# Shaping a nanobody against a Pseudochrobactrum DUF736 protein

The starting design is a 114-residue nanobody (VHH), modelled against the strands and neighboring loops of a DUF736 domain-containing protein from Pseudochrobactrum.

Target sequence, possibly one domain of the protein: MKNVTNFIKFESDNIETSTGEGRISTLTHDLEITVMPVTNPKSDKTPSHRIYAKSPAGFKIPVGGIWKNKSQQNKDYFSVTLKGIEFRANLGRFPEQDDESLQAIIEWD

Starting nanobody: QVQLVESGGGLVQVGGSLRLSCVVSGSVFNMDLMGWYRQAPGKRREMVADILSSGSAFYAGSVKGRFTISRDNAKKTSYLQMNNVKPEDTGVYYCRLLDGETYWGQGTQVTVSS

The predicted pose of the binder on its target:
Amino acid sequence: MKNVTNFIKFESDNIETSTGEGRISTLTHDLEITVMPVTNPKSDKTPSHRIYAKSPAGFKIPVGGIWKNKSQQNKDYFSVTLKGIEFRANLGRFPEQDDESLQAIIEWD
Amino acid sequence: QVQLVESGGGLVQVGGSLRLSCVVSGSVFNMDLMGWYRQAPGKRREMVADILSSGSAFYAGSVKGRFTISRDNAKKTSYLQMNNVKPEDTGVYYCRLLDGETYWGQGTQVTVSS
């Protein structure tokens, strides 16, 4: 698939410790998001990042999280979930470029 | 329908300056991310600078402090100000727009001569 609508641009290639800005757009929601790393996450229960969006009145509202995980091949990957919305995704390579600070948000099947 | 046109490329002396422009035509939504990428002969296309619709700007380490990206949302234009250019800055510079889909310009050649 060549087209990607959902993304996070992180401040550096070390995404685990970086802030980011992006967009999550679905059939029912269109969210401009900010992503803030959590300092020293101690367990798998603590997200690596918290996700915020603006309310209609302009307030930053926590809307979800990003979690660092290990694959069966012991490789790191990041998953994305939103509160109160059926949305489950992973971060992945954005097509046609090698910039690690630009991440695609790829919904699960 | 959406088209990106780069201009401002050319020959520039080491230590000199050059300004690239990218004009977007056609119907757009938010122009979430505008950027500049470059490709030198025999190398992969690499990110040079990105700028979000919020105005937040990001740079490759190799150009930080020397290049400045900016955008004019009313004119649907991004700019890359290249100062203190080096031989390694030589390449084809591509404008990129993320606006629901990804769009690329045709590229403009920048050649840094001694």

Residues are numbered sequentially along each chain, not by an antibody scheme. Every structure and outcome here is a computer prediction, with no experiment behind it.

The binder's Asp32, Leu52 and Leu98, from CDR1, CDR2 and CDR3 respectively, gather around the target's Phe7. Its Asp32 and Asp50 form salt bridges with target Arg23 and Lys9, while its Ser54 and Ser56 hydrogen-bond to target Glu21. The framework reaches the target loop from Gln97 to Asp99.

Each step changes the baseline, meaning the best design so far, and is compared with it.

## 1. What does L52T do in CDR2?

It is far inferior by the score, and the starting design remains the baseline. The binder's Leu52 packs against target Phe7 and Glu21, but with threonine no reliable pose emerges. A shorter, more polar side chain probably cannot cover the aromatic ring as leucine does.

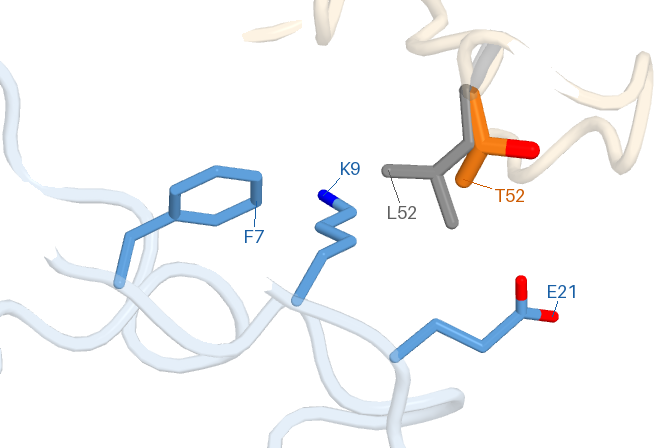
L52T laid onto the earlier pose near target Phe7, Lys9 and Glu21, with the old side chain gray, the new one orange and target residues blue. Only one of the repeated predictions is pictured each time, with dashes for its possible hydrogen bonds; the text goes by what most predictions agree on, which may be fewer bonds.

## 2. How do L52F, S54G and L98I fare together?

The trio is predicted to destabilize the complex greatly and is dropped. It alters both binder leucines that rest on target Phe7 and removes the Ser54 hydroxyl that bonds to target Glu21. The model cannot place this variant with confidence, and blame cannot be assigned to any one change.

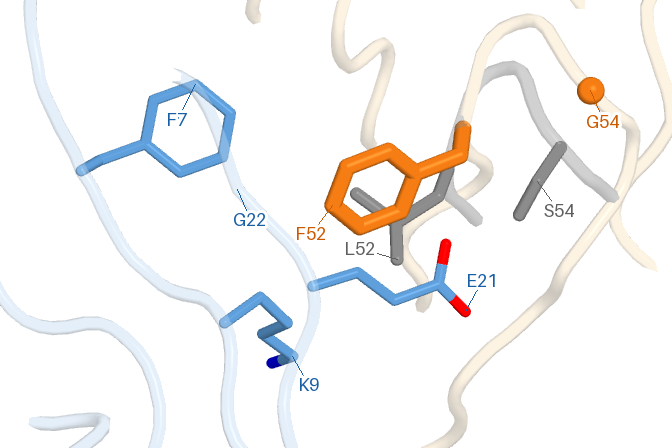
L52F and S54G near target Phe7, Lys9, Glu21 and Gly22.

## 3. What comes of F58H?

F58H is superior by the score and enters the baseline. In CDR2, histidine lies against target Lys9 and Glu11 just as phenylalanine did, and its polar ring may suit these charged neighbors. Elsewhere, binder Arg45 gains a backbone hydrogen bond with target Asp98, while binder Ser56 and Glu101 lose their contacts with target Glu21 and Asn3. The cause of the gain may therefore not be local.

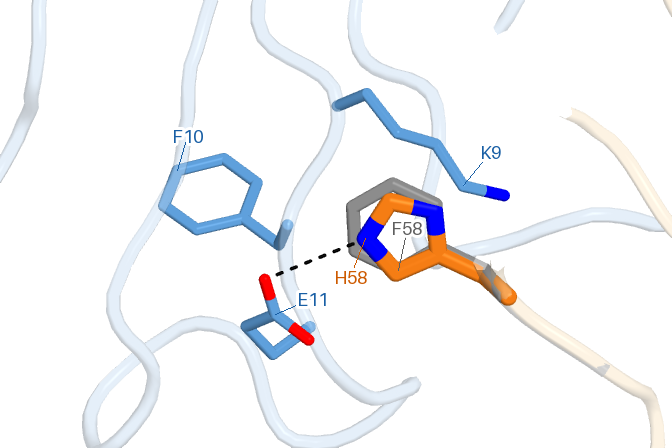
F58H beside target Lys9, Phe10 and Glu11.

## 4. What happens with D32E, L98F and E101D?

The result is far inferior by the score, so the baseline stands. Beforehand, binder Asp32 pairs with target Arg23, Leu98 lies on target Phe7 and Phe94, and Glu101 only grazes the target's N-terminal loop. Afterward the placement is uncertain. Charges are conserved, so altered reach or bulk is the likelier problem, though which change matters is unknown.

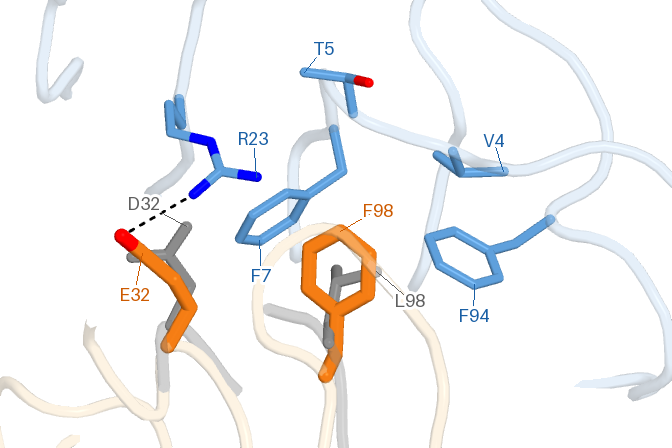
L98F and D32E among target Val4, Thr5, Phe7, Arg23 and Phe94.

## 5. How does T102Y affect the design?

The score is essentially unchanged, and the change is not kept. The binder's Thr102, in CDR3, only brushes target Thr5 and Phe94. Tyrosine reaches farther, lying against target Phe94 and Pro95 and hydrogen-bonding to Glu96. The contacts do not explain why this brings no benefit.

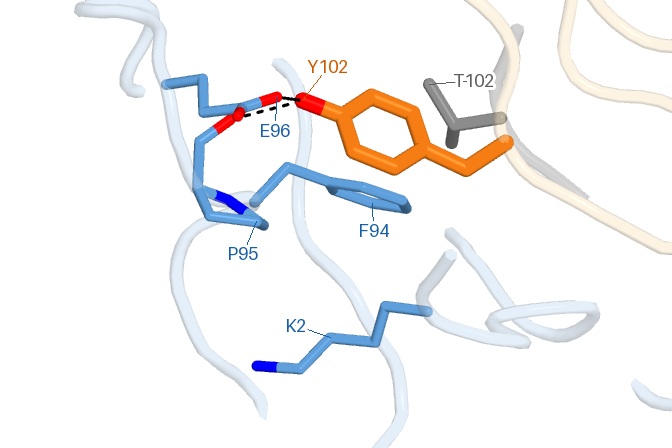
T102Y near target Lys2, Phe94, Pro95 and Glu96.

## 6. What is the effect of G100R?

A large destabilization is predicted, and the baseline keeps its glycine. The backbone of binder Gly100 hydrogen-bonds to target Thr5, whereas arginine makes only glancing contact. The pose shifts, and binder Arg45 loses its backbone bond to target Asp98. With these particular neighbors, CDR3 seemingly cannot accept the side chain and keep its backbone pairing.

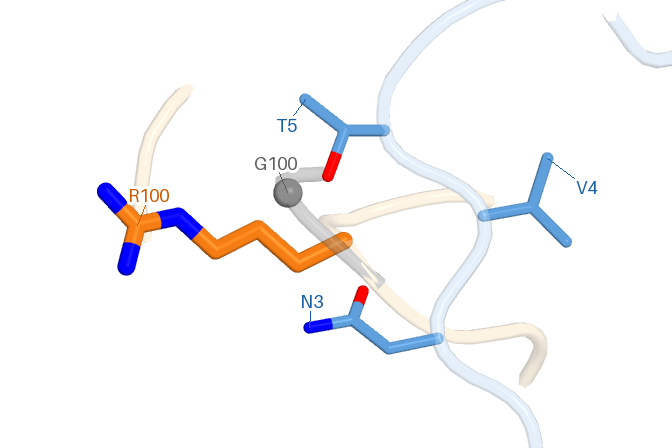
G100R beside target Asn3, Val4 and Thr5.

## 7. Where do N30H, S54R and G100V lead?

They yield a design that is far inferior by the score and is set aside. Binder His30 makes fuller contact with target Arg23, and Arg54 replaces serine's hydrogen bond with salt bridges to the target's Glu21 and Glu32. However, binder Val100 loses the backbone bonds to target Thr5, and Arg45 again parts from target Asp98. The resemblance to step 6 suggests that lost backbone pairing outweighs the new salt bridges.

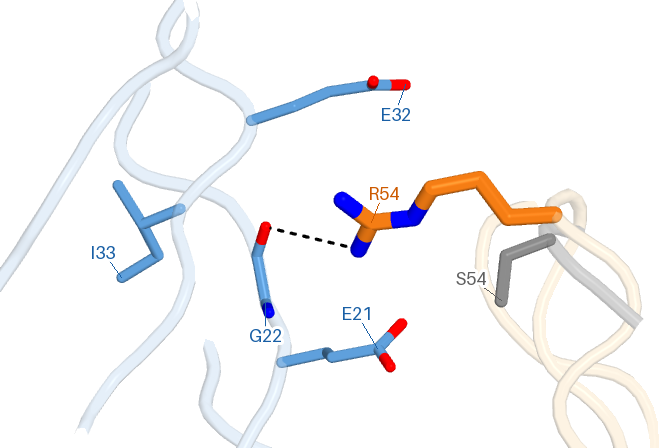
S54R near target Glu21, Gly22, Glu32 and Ile33.

## 8. What does N30T do in CDR1?

N30T is predicted to destabilize the complex severely and is discarded. The binder's Asn30 hardly reaches target Arg23, while threonine packs against it, so the contacts offer no explanation. Asparagine may help shape CDR1, which would also fit step 7.

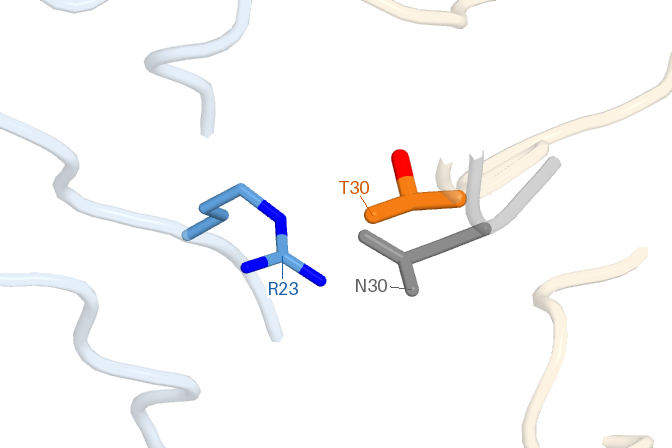
N30T beside target Arg23.

## 9. How does the complex respond to D50N?

By the score, the variant is inferior, and Asp50 stays. This CDR2 aspartate forms a salt bridge with target Lys9 but sits near the like charge of target Asp99. Asparagine turns that repulsion into a hydrogen bond at the cost of the salt bridge, and binder Leu52 slips off target Phe7. The trade appears to cost more than it returns.

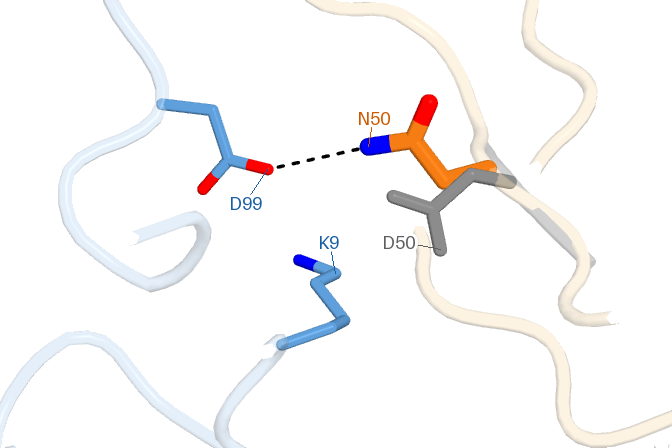
D50N with target Lys9 and Asp99.

## 10. What about L98I, G100R and T102Y together?

This combination is predicted to stabilize the complex, and all three CDR3 changes join the baseline. Binder Ile98 keeps leucine's contacts with target Phe7 and Phe94 and adds Thr5 and Leu102. Arg100 now preserves the backbone pairing with target Thr5 and lies against Val4, while Tyr102 covers target Thr5 and Phe94. Binder Leu33 also settles on target Phe7, and Ser56 regains target Glu21.

Alone, G100R scored far lower and T102Y was neutral, so the changes appear to depend on one another. Better packing around the arginine may hold the loop in register.

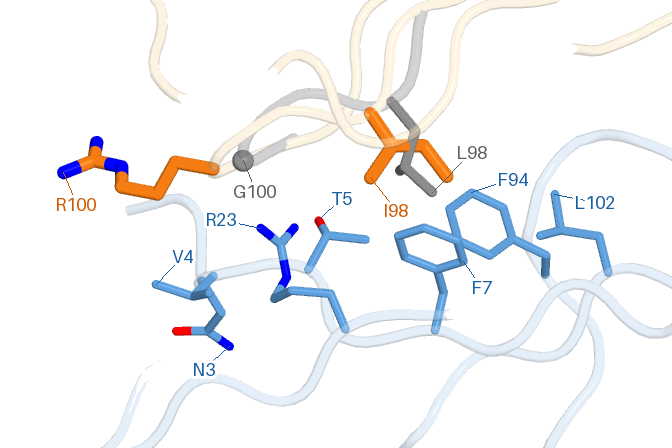
L98I and G100R among target Asn3, Val4, Thr5, Phe7, Arg23, Phe94 and Leu102.

## 11. What follows from L33V, L52R and E101K?

The set is far inferior by the score and goes no further. In the baseline, binder Leu33 and Leu52 both cover target Phe7, and Glu101 rests against target Lys2. The variant has no dependable pose. Less nonpolar cover and new positive charges near target Lys2 and Lys9 are plausible causes, but they cannot be separated.

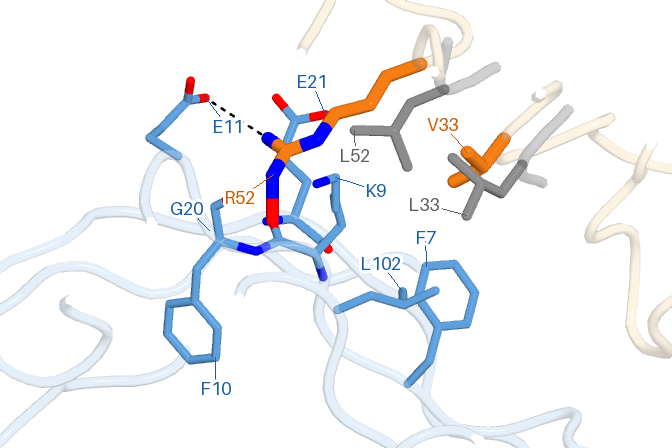
L52R and L33V near target Phe7, Lys9, Glu11, Glu21 and Leu102.

## 12. What do S56R, H58F and R96L bring?

They are superior by the score and make the new baseline. Binder Ser56 offered a hydrogen bond to target Glu21, whereas the longer, positive arginine forms salt bridges with both Glu11 and Glu21. Restoring Phe58 undoes step 3, keeping the packing on target Lys9 and Glu11 but giving up histidine's hydrogen bond to Glu11. Binder position 96 only skims target Phe94 and Leu102 either way. The salt bridges are an appealing explanation, though S56R is not tested alone.

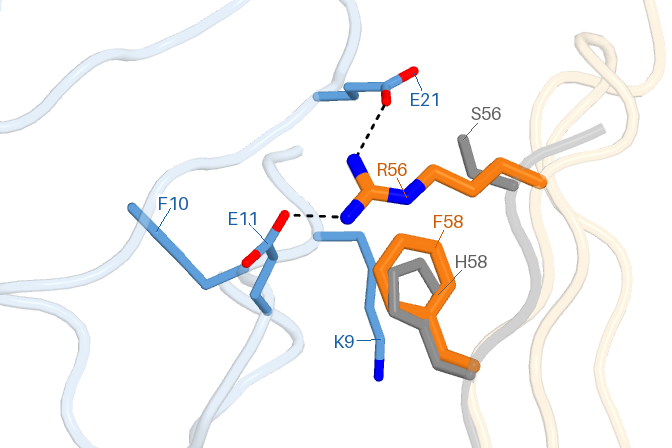
H58F and S56R beside target Lys9, Phe10, Glu11 and Glu21.

## 13. How does L33F compare?

It is about level by the score, so the baseline retains Leu33. The larger CDR1 side chain keeps target Phe7 and extends to Lys9 and Leu102. Meanwhile binder Leu52 loses target Phe7, and Ile98 loses target Leu102. The ring seems to take over its neighbors' contacts with no net gain.

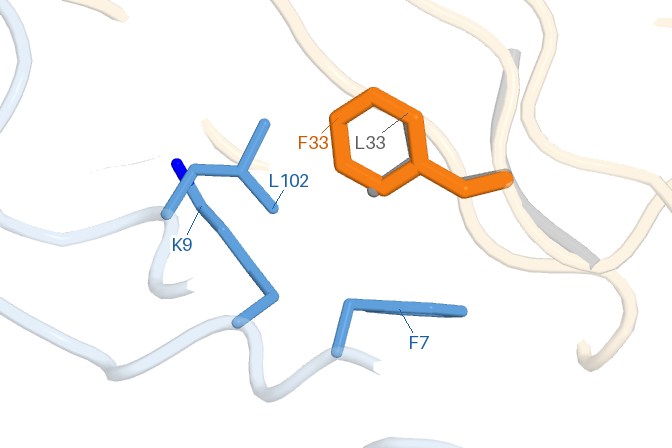
L33F against target Phe7, Lys9 and Leu102.

## 14. What results from L33Y, D99L and R100I?

The prediction is a destabilized complex, and none is adopted. Binder Tyr33 touches target Phe7 and Leu102, and Leu52 again leaves Phe7. Binder Leu99 and Ile100 preserve the backbone bonds to target Arg23 and Thr5. Replacing charged side chains with nonpolar ones at these CDR3 positions may be unfavorable, but the contacts reveal no clear cause.

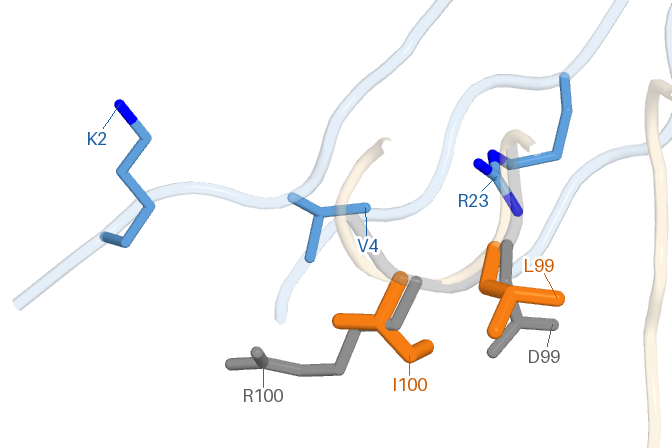
R100I and D99L near target Lys2, Val4 and Arg23.

## 15. What does L52N do?

L52N is predicted to destabilize the complex sharply, and leucine is retained. The binder's Leu52 lies against target Phe7 and Glu21, while asparagine leaves the pose unresolved. The two are similar in size, which suggests, along with step 1, that nonpolar character matters here.

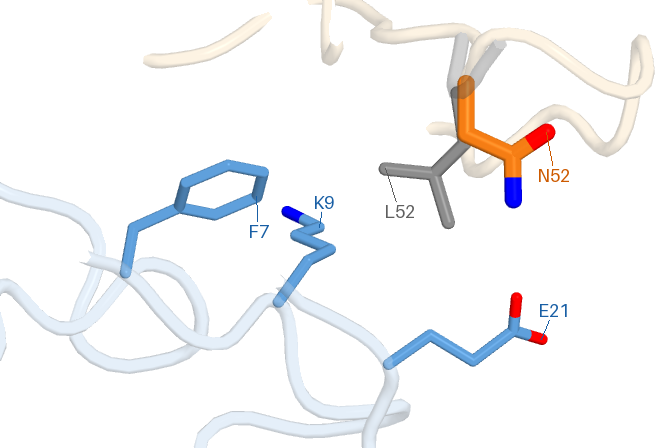
L52N laid onto the earlier pose near target Phe7, Lys9 and Glu21.

## 16. How do F58Y, I98T and Y102F play out?

The score rates them far inferior, leaving the baseline intact. Binder Tyr58 packs much as phenylalanine did. Thr98, however, gives up isoleucine's packing on target Thr5, Phe7, Phe94 and Leu102, keeping only faint contact with the first two. Phe102 still lies on target Phe94 and Pro95 but loses the bonds to Lys2 and Thr5. A loosened CDR3 is the likely, though unproven, cause.

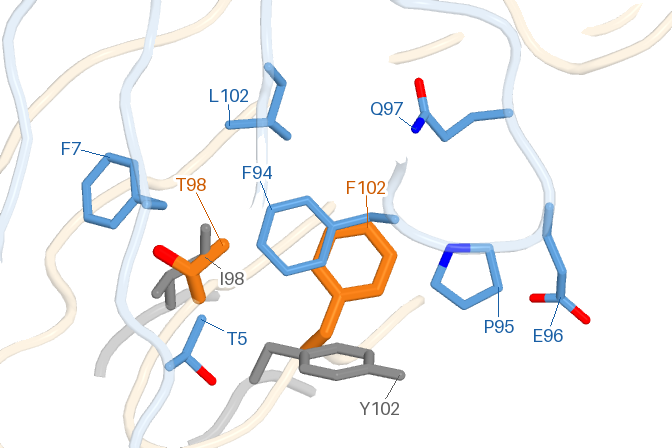
Y102F and I98T near target Thr5, Phe7, Phe94, Pro95 and Leu102.

## 17. What is the outcome of L33S, F58D and R100W?

Together they are predicted to destabilize the complex greatly and are not carried forward. Binder Ser33 and Asp58 leave target Phe7, Lys9 and Glu11 as the nanobody adopts a different pose. Trp100 abandons target Thr5 for Val38, Thr46, Pro47 and Arg50. Removing two nonpolar contacts while adding a bulky ring may be what displaces the binder.

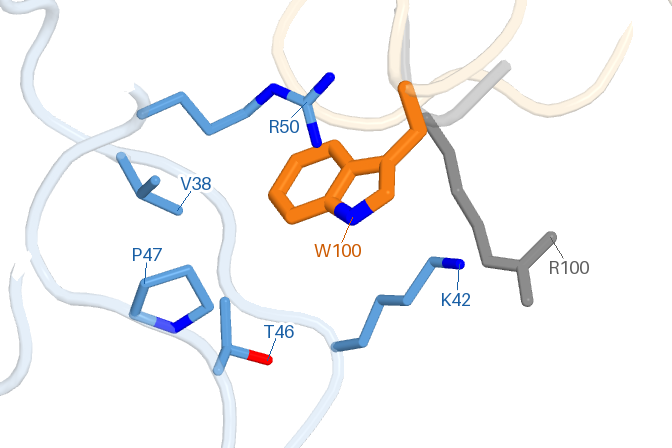
R100W near target Val38, Lys42, Thr46, Pro47 and Arg50, with the old binder laid onto the new pose.

## What does this target want from a binder?

The best design comes from step 12 and carries S56R, R96L, L98I, G100R and T102Y. It is far superior to the start by the score, with a confidently predicted interface.

Final nanobody: QVQLVESGGGLVQVGGSLRLSCVVSGSVFNMDLMGWYRQAPGKRREMVADILSSGRAFYAGSVKGRFTISRDNAKKTSYLQMNNVKPEDTGVYYCLLIDREYYWGQGTQVTVSS

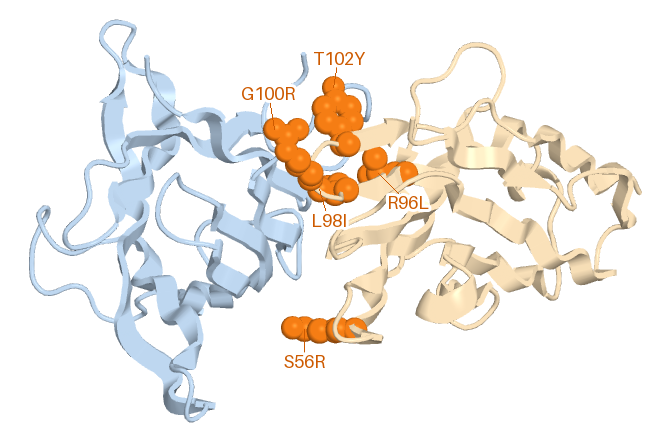
The final complex, with the target pale blue, the binder pale orange and side chains that differ from the start as orange spheres.

The predictions favor nonpolar cover for target Phe7 from binder Leu33, Leu52 and Ile98, with the isoleucine also reaching target Phe94 and Leu102. Around that core they favor matched charges: binder Asp32 for target Arg23, Asp50 for Lys9, and Arg56 for Glu11 and Glu21, with a ring at binder position 58.

In CDR3, they favor backbone pairing between binder position 100 and target Thr5, which arginine keeps in the company of Ile98 and Tyr102. The framework's Tyr37, Arg45, Met47 and Trp104 complete the modelled interface along the target loop from Glu96 to Asp99.

The predictions argue against polar residues at binder position 52, neutralizing Asp50, threonine at 30, and changes that break the Thr5 pairing. Extra contacts alone are a poor guide, so neighboring CDR3 changes are best judged together.